# Substitutions in a minibinder against a CobH/CbiC precorrin-8X methylmutase domain

The target is a cobalamin biosynthesis precorrin-8X methylmutase CobH/CbiC domain-containing protein from Alphaproteobacteria.

Target sequence: MSLNYIKNPDEIYQRSFEIVQNEADLSRFGTEEAKVATRIIHASGMPEICNDLKFSPTVINEVLSAISRNAKIICDCNMVTSGISISNDSNLRAHCFLDHPSVLSIANIEQTTRSAAQVTLWREHQAGAIIVIGNAPTALFRIIEEIESGAPMPSAILGFPVGFVGAAESKEALAKTTLKIPHITLFGRRGGSAIAAAAINALIRISIGQDTE

Starting binder: MSLREELLEMFREFLRRKGPKYEPLIEEYIAELEQLFADASDEESYMRMFNFLSVFGYADFFDEFNRRRRSR

Co-folded model of the target and the binder:
Amino acid sequence: MSLNYIKNPDEIYQRSFEIVQNEADLSRFGTEEAKVATRIIHASGMPEICNDLKFSPTVINEVLSAISRNAKIICDCNMVTSGISISNDSNLRAHCFLDHPSVLSIANIEQTTRSAAQVTLWREHQAGAIIVIGNAPTALFRIIEEIESGAPMPSAILGFPVGFVGAAESKEALAKTTLKIPHITLFGRRGGSAIAAAAINALIRISIGQDTE
Amino acid sequence: MSLREELLEMFREFLRRKGPKYEPLIEEYIAELEQLFADASDEESYMRMFNFLSVFGYADFFDEFNRRRRSR
């Protein structure tokens, strides 16, 4: 079988950025928003998701301020954590509580998912933190509910859950809540760990003046 | 076997060779990649997978994939 596709990794990388530049309409974004959007779109390989990407009004500044304070980065799954690029000499740390021993007990008692149950453990860590959700709609719904019930406000929620069940709805809830939580999200069913990691990585790169690629 | 199926099967083996600590993550990666491929052509799937794996530091998988295809 003969397939005609680009095989060279450097050419694939270059071609994918050219596609983003030529096909994504970034004109509605501010300068830093456009840099974040470019990395999100590149990570997805889908220029069309640009139309569904939403930045709340202050979110870039809230995240950059949180990074400057070495705020905790709290992820809903280990894949997101594994994709976050933090240099060894940085004091930033990314955390995932999904495997904490208490999560199974909490999920059983509350009759909910492990992904939602872990959010109970975020309460002692989430004040001023950056919440990065790259998988579970139930984690996103649950953090919104926790904040509505008096849990500490994070600096931002980067909300990119994925899938057919609950993902679109949880992102709508994030965008429409009266709590005014700073957020970035991608409306619809698309999202995932790569997009979520790309979003926070873009902001980390901006914070240290390494925001070109 | 389709290009997509070959990509996914070879990536499973790639992660297994990295060590047993990667075994629990294999199906998580595959599930996300299958969603990424859902409405994509073969060329789009290849490029999307490259961009996805670059986020996680696994773009070197493609050196191995392309090497094996040259030897077929």

All structures and binding outcomes here are computed predictions, not measurements.

## Step 1: E28->K/Y29->R/F50->M

With E28->K/Y29->R/F50->M, the binder ranks far worse than the starting design. Originally, E28 and Y29 in binder helix 2 lie against target M79, while F50 in helix 3 covers target P9, I12 and Y13. The variant cannot be placed reliably, so its contacts are unknown. Adding positive charge beside a methionine while removing a ring from a nonpolar patch could plausibly hurt at both sites.

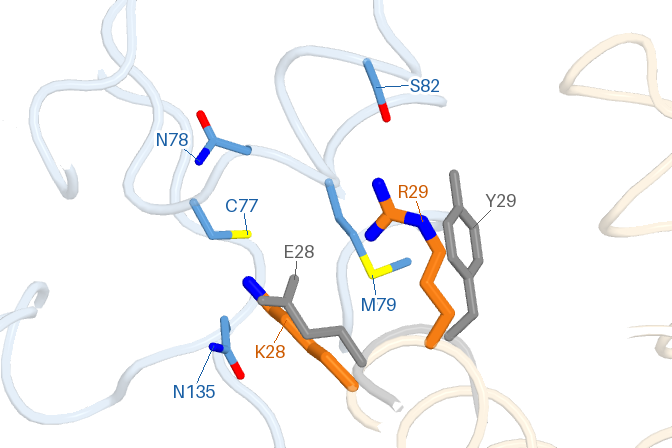
Y29->R and E28->K near target N78, M79, S82 and N135, with the variant overlaid on the earlier pose, old side chains in gray, new ones in orange and target residues in blue. Each close-up shows one of several predicted models, with close polar atoms joined by dashes; the text counts only contacts that most of the models share.

## Step 2: Y29->I/F50->M/F52->M/F56->Y

Predicted affinity decreases sharply with Y29->I/F50->M/F52->M/F56->Y. Binder I29 still reaches target M79, but M50 trades target P9 and Y13 for I6, and M52 in helix 3 keeps target A194 while losing M79. Nearby, binder Y56 adds hydrogen bonds to target S193 and the A194 backbone. These may not make up for the lost aromatic surface, though no single substitution can be blamed.

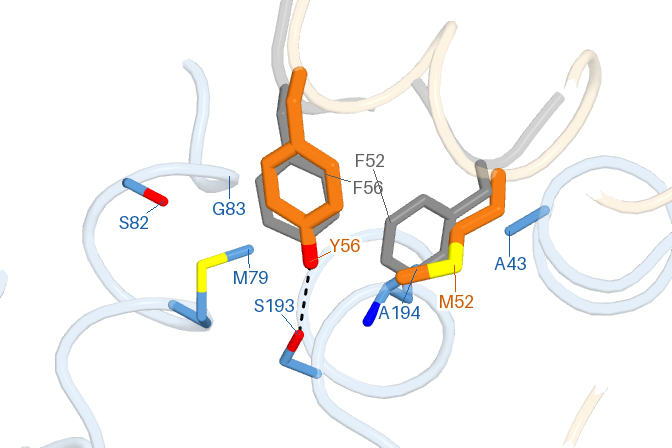
F56->Y and F52->M beside target M79, G83, S193 and A194.

## Step 3: L36->K/R48->S/N51->L

The L36->K/R48->S/N51->L variant is far inferior by the score. In the current lead, still the starting design, L36 in helix 2 only grazes the target. In helix 3, R48 rests against target G45 and M46, and N51 hydrogen-bonds to target S16 and the H42 backbone. Serine lacks arginine's reach and leucine cannot make those bonds, but with no dependable pose for the variant, the cause stays uncertain.

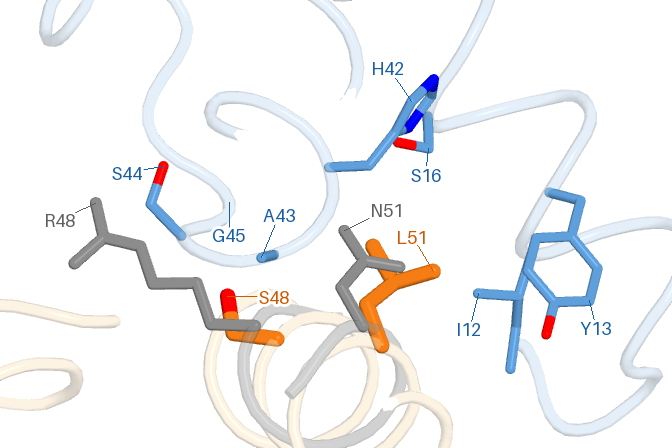
N51->L and R48->S near target S16, H42, A43, S44 and G45.

## Step 4: Q35->I

Q35->I improves the modelled interface. The glutamine in binder helix 2 only brushes target V162 and G163, whereas isoleucine settles against V162. A branched hydrocarbon is a natural partner for valine, which probably explains the gain. Binder E32 also picks up a hydrogen bond to target N135 and contact with G192. This variant becomes the current lead.

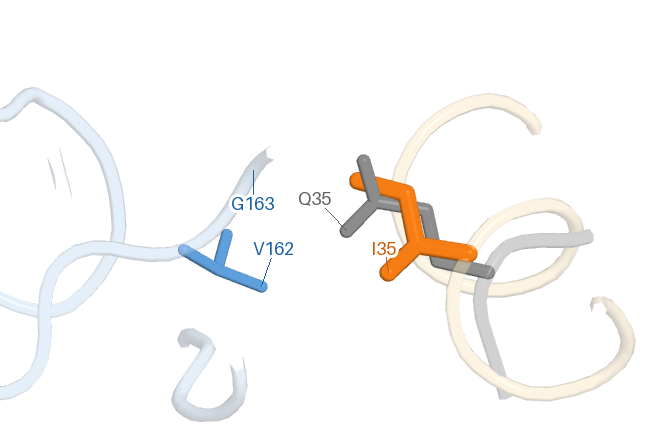
Q35->I next to target V162 and G163.

## Step 5: L36->Q/D39->Y/M47->Y/F56->Q

The modelled interaction gets much weaker with L36->Q/D39->Y/M47->Y/F56->Q. Binder D39, in the loop after helix 2, gives up its salt bridge to target R190, and the tyrosine meets F164 instead. Binder Q56 replaces nonpolar contact around target M79 and A194 with hydrogen bonds to S82, S193 and the M79 backbone. Binder Q36 and Y47 also bond to the target backbone. Such bonds must compete with water, so they may be poor compensation for a charge pair and a hydrophobic contact.

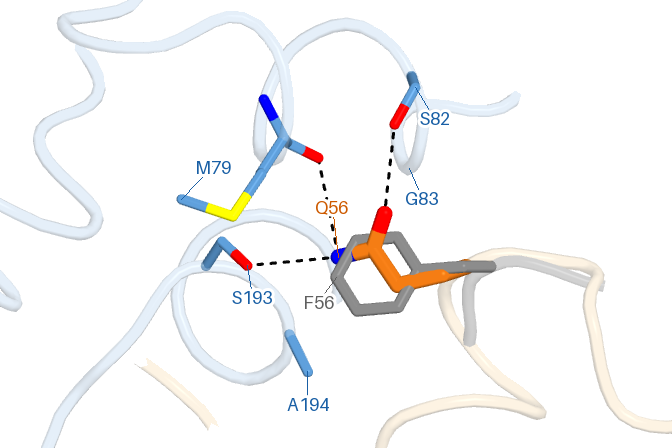
F56->Q among target M79, S82, G83, S193 and A194.

## Step 6: E43->H/M47->R/V55->Y

E43->H/M47->R/V55->Y, all in helix 3, ranks far worse than the current lead. Binder H43 gains contact with target Y5, and R47 moves from target I12 and R15 to I19 and the G45 backbone. Binder Y55 keeps the valine's partners, target A43 and A194, and extends to A197 and A198. The contacts do not explain the drop, although tyrosine might crowd this alanine-lined surface.

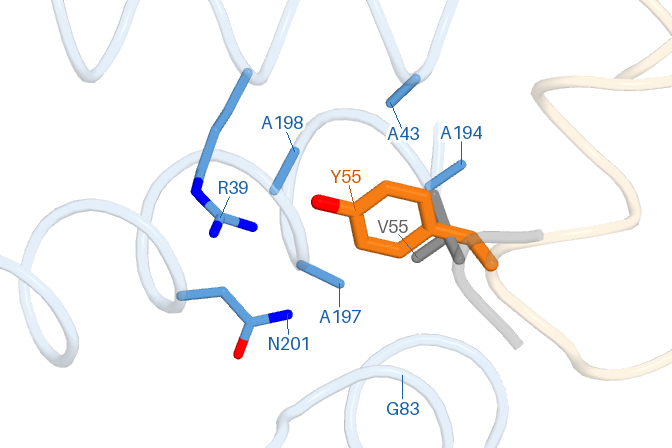
V55->Y facing target A43, A194, A197 and A198.

## Step 7: L3->W

With L3->W in binder helix 1, predicted affinity decreases. Both leucine and tryptophan touch the target's own L3, so the larger ring finds no new partner. Binder F52 also loses target M79, which could reflect a small shift in the pose.

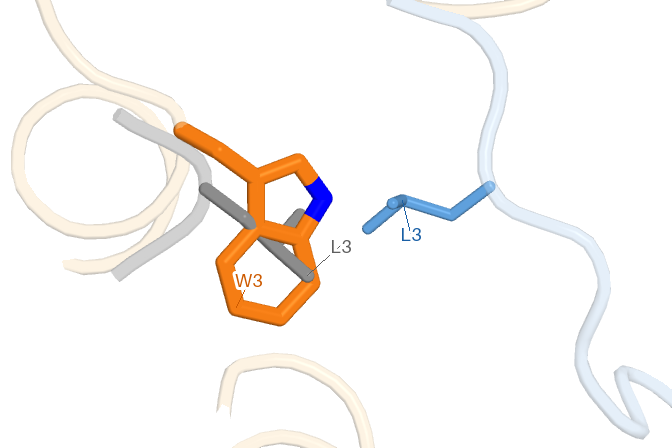
Binder L3->W beside target L3.

## Step 8: Y29->F/A38->E/N51->G/N66->D

Y29->F/A38->E/N51->G/N66->D is superior by the score. Binder F29 stays on target M79 without the hydroxyl. At position 38 in helix 2, where alanine had no stable partner, glutamate lies against target F164 and forms a salt bridge with R189. Binder G51 gives up the asparagine's hydrogen bonds to target S16 and H42, and D66 in helix 4 gives up one to the target K7 backbone.

Meanwhile, binder F52 gains a backbone-to-backbone hydrogen bond with target A43, perhaps because glycine lets helix 3 approach more closely. Credit cannot be divided, and all four substitutions pass into the current lead.

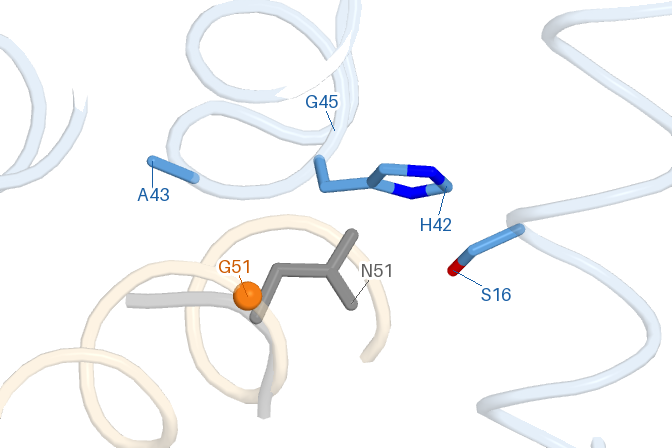
N51->G near target S16, H42, A43 and G45.

## Step 9: R48->M

The modelled interface deteriorates badly with R48->M. Binder R48 runs along target S44, G45 and M46, close to the like charge of R190. Methionine removes that apparent repulsion and keeps S44 and G45, but loses M46, while binder E38 loses target F164. Arginine's reach or polar tip seems to matter more than the nearby charge, though the contacts only partly explain so large a drop.

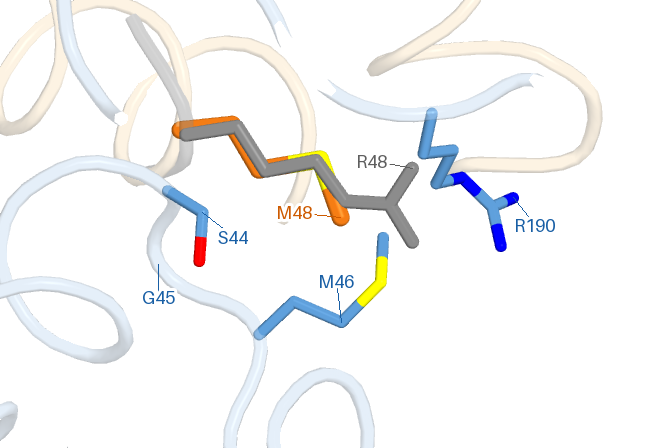
R48->M alongside target S44, G45, M46 and R190.

## Step 10: F29->M/F50->M/F65->V/D66->M

The binder ranks worse with F29->M/F50->M/F65->V/D66->M. Its M29 still meets target M79, but M50 touches Y13 in place of the phenylalanine's P9 and I12. In binder helix 4, V65 only skims target L3, and M66 gains contact with K7. Flexible methionines may fit less snugly than the rings at 29 and 50, but neither effect is isolated.

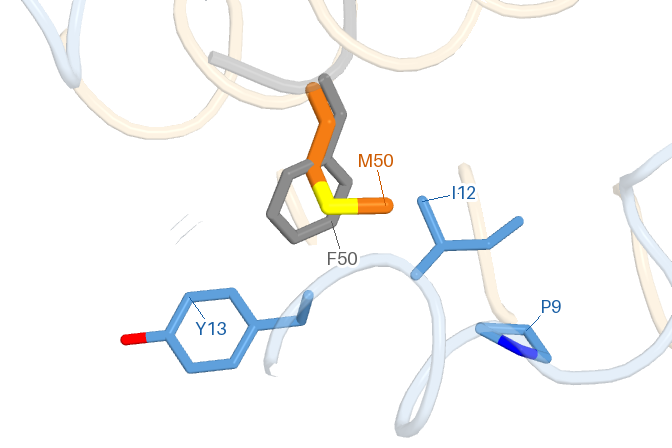
F50->M by target P9, I12 and Y13.

## Step 11: E38->D

E38->D leaves predicted affinity about the same. The shorter binder side chain keeps target F164 but loses the salt bridge to R189. That bridge therefore looks dispensable, and is a doubtful explanation for the gain in step 8. The current lead keeps E38.

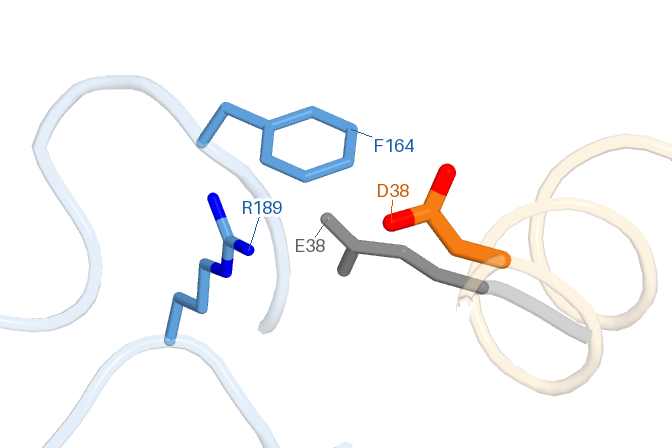
E38->D near target F164 and R189.

## Step 12: F29->R

F29->R makes the modelled interaction far weaker. Arginine still contacts target M79 and adds a hydrogen bond to N135. However, binder E28 and E32 both lose M79, and E32 loses its own bond to N135. The charged side chain appears to disrupt its neighbours where a ring supports them. This also makes R29 a plausible contributor in step 1.

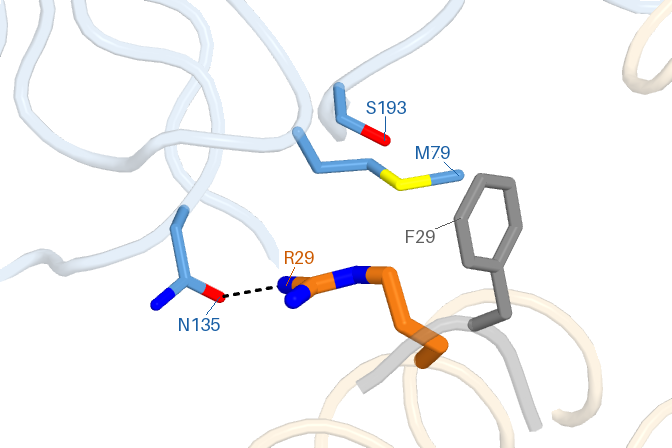
F29->R with target M79, N135 and S193.

## Step 13: F56->L

With F56->L, the binder ranks about level with the current lead. Leucine retains target M79, S193 and A194, though it no longer reaches G83. This suggests that a suitably shaped hydrophobic side chain can do the job without being aromatic. F56 stays.

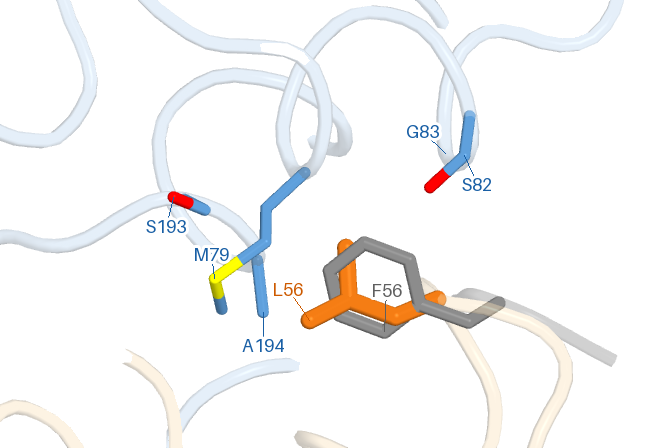
F56->L against target M79, G83, S193 and A194.

## Step 14: F29->Q/L36->K/F50->L

Predicted affinity decreases steeply for F29->Q/L36->K/F50->L. Binder Q29 touches target M79 and hydrogen-bonds to S193, but binder E28 and E32 suffer the same losses as in step 12. Binder K36 remains marginal, and L50 keeps target I12 while losing P9. The repeated pattern suggests that a polar residue at 29 is part of the problem.

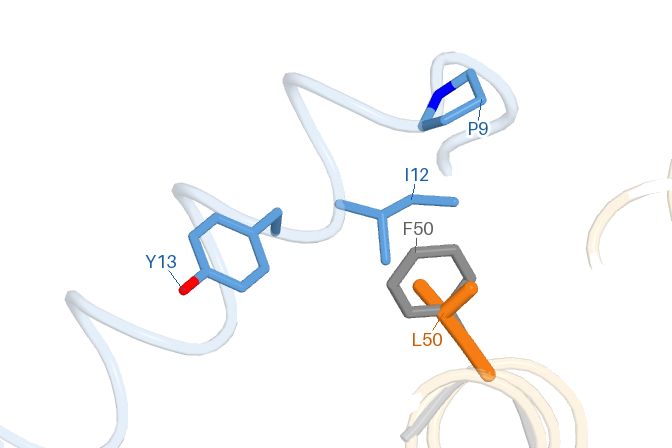
F50->L near target P9, I12 and Y13.

## Step 15: F29->V/E32->Y/F50->L/R69->L

F29->V/E32->Y/F50->L/R69->L is far inferior by the score. Binder E32 hydrogen-bonds to target N135 and to both the side chain and backbone of S193. Tyrosine makes none of those bonds, although it still touches target M79 and G192. Binder V29 keeps M79, L50 again misses target P9, and L69 in helix 4 loses a faint contact with target Y5. Losing the carboxylate's network is a likely cost, but it is not tested alone.

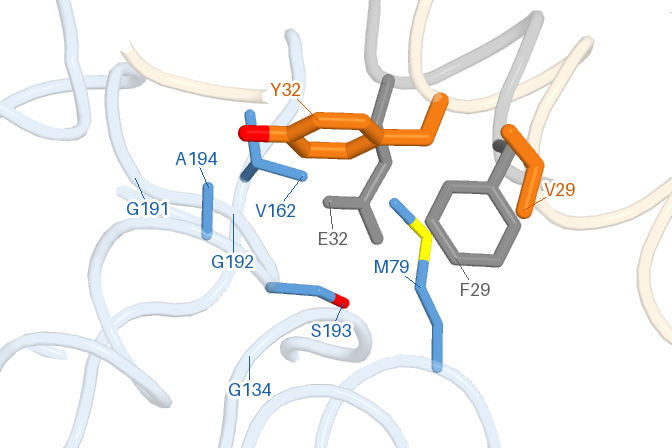
E32->Y and F29->V around target M79, V162, G192, S193 and A194.

## Step 16: F52->I/F56->M/F65->M/R69->Q

The modelled interface deteriorates severely with F52->I/F56->M/F65->M/R69->Q, and the variant has no trustworthy placement. In the current lead, F52 and F56 share target M79 and A194, while F65 and R69 hardly engage the target. Since 56 tolerates leucine, suspicion falls on I52 or on removing both rings together, although an effect on the binder's fold is also possible.

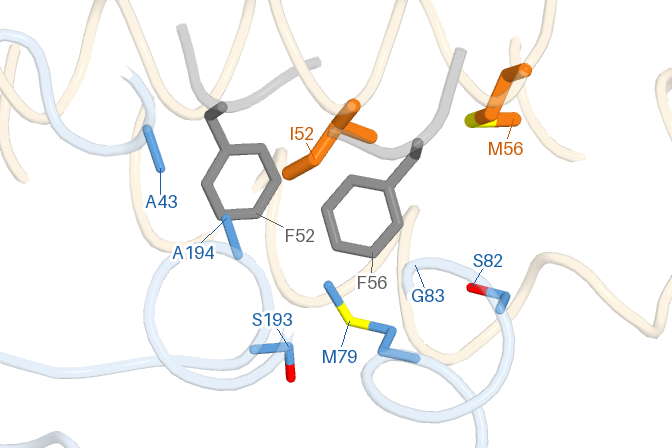
F56->M and F52->I near target A43, M79, S193 and A194, with the variant overlaid on the earlier pose.

## Step 17: D63->A

The modelled interaction is essentially unchanged by D63->A. Either residue at this position in binder helix 4 only grazes target P9, so the charge apparently contributes little. The substitution is not carried forward.

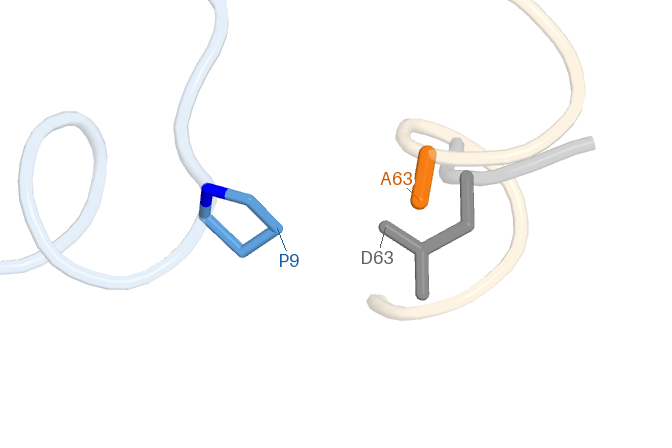
D63->A near target P9.

## Step 18: P20->G/Y22->F/Y58->L

With P20->G/Y22->F/Y58->L, predicted affinity increases. Binder positions 20, in the loop before helix 2, and 58, in helix 4, have no persistent target contact before or after. F22, in the same loop, now meets target S82, which the tyrosine did not. Binder L25 also gains target N78, while E28 loses M79. A more flexible loop might help the ring settle there, but the effects cannot be separated. All three substitutions are kept.

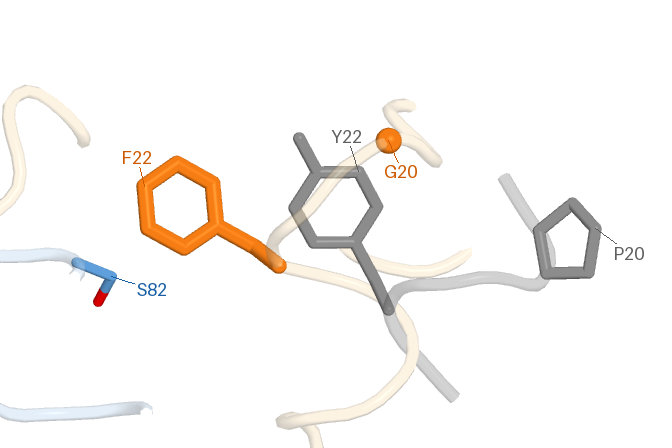
Y22->F and P20->G, shown with target S82.

## The resulting design

The best design overall comes from step 18 and carries P20->G/Y22->F/Y29->F/Q35->I/A38->E/N51->G/Y58->L/N66->D. It ranks far better than the start, and its interface is predicted with confidence.

Final binder: MSLREELLEMFREFLRRKGGKFEPLIEEFIAELEILFEDASDEESYMRMFGFLSVFGLADFFDEFDRRRRSR

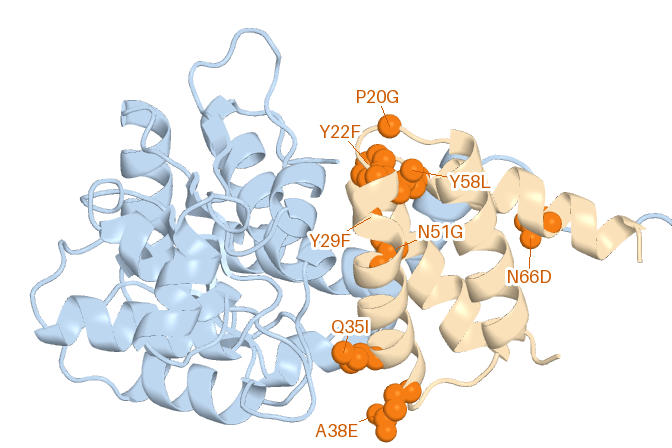
The final complex, with the target in pale blue, the binder in pale orange and side chains that differ from the start as orange spheres.

## What the predictions favor

The predictions favor a hydrophobic cluster around target M79 and A194, supplied by binder F29, F52, V55 and F56. Leucine is tolerated at 56, while phenylalanine is the best-supported choice at 29 and 52. Isoleucine at binder 35 suits target V162. Binder F50 covers target P9, I12 and Y13, and every variant replacing it ranks worse, though always with other substitutions present.

The favored polar residues are binder E32 for target N135 and S193, D39 for target R190, and R48 along target M46. Of these, only R48 is tested alone. Either acid serves at binder 38 beside target F164. Binder G51 near target A43 and F22 against target S82 both belong to improved designs, without individual proof.

The models argue against arginine, and probably glutamine, at binder 29, methionine at 48, tryptophan at 3, and stripping several interface rings at once. They also caution against trading existing hydrophobic contacts or polar networks for new hydrogen bonds, since several variants gain such bonds and still rank far worse.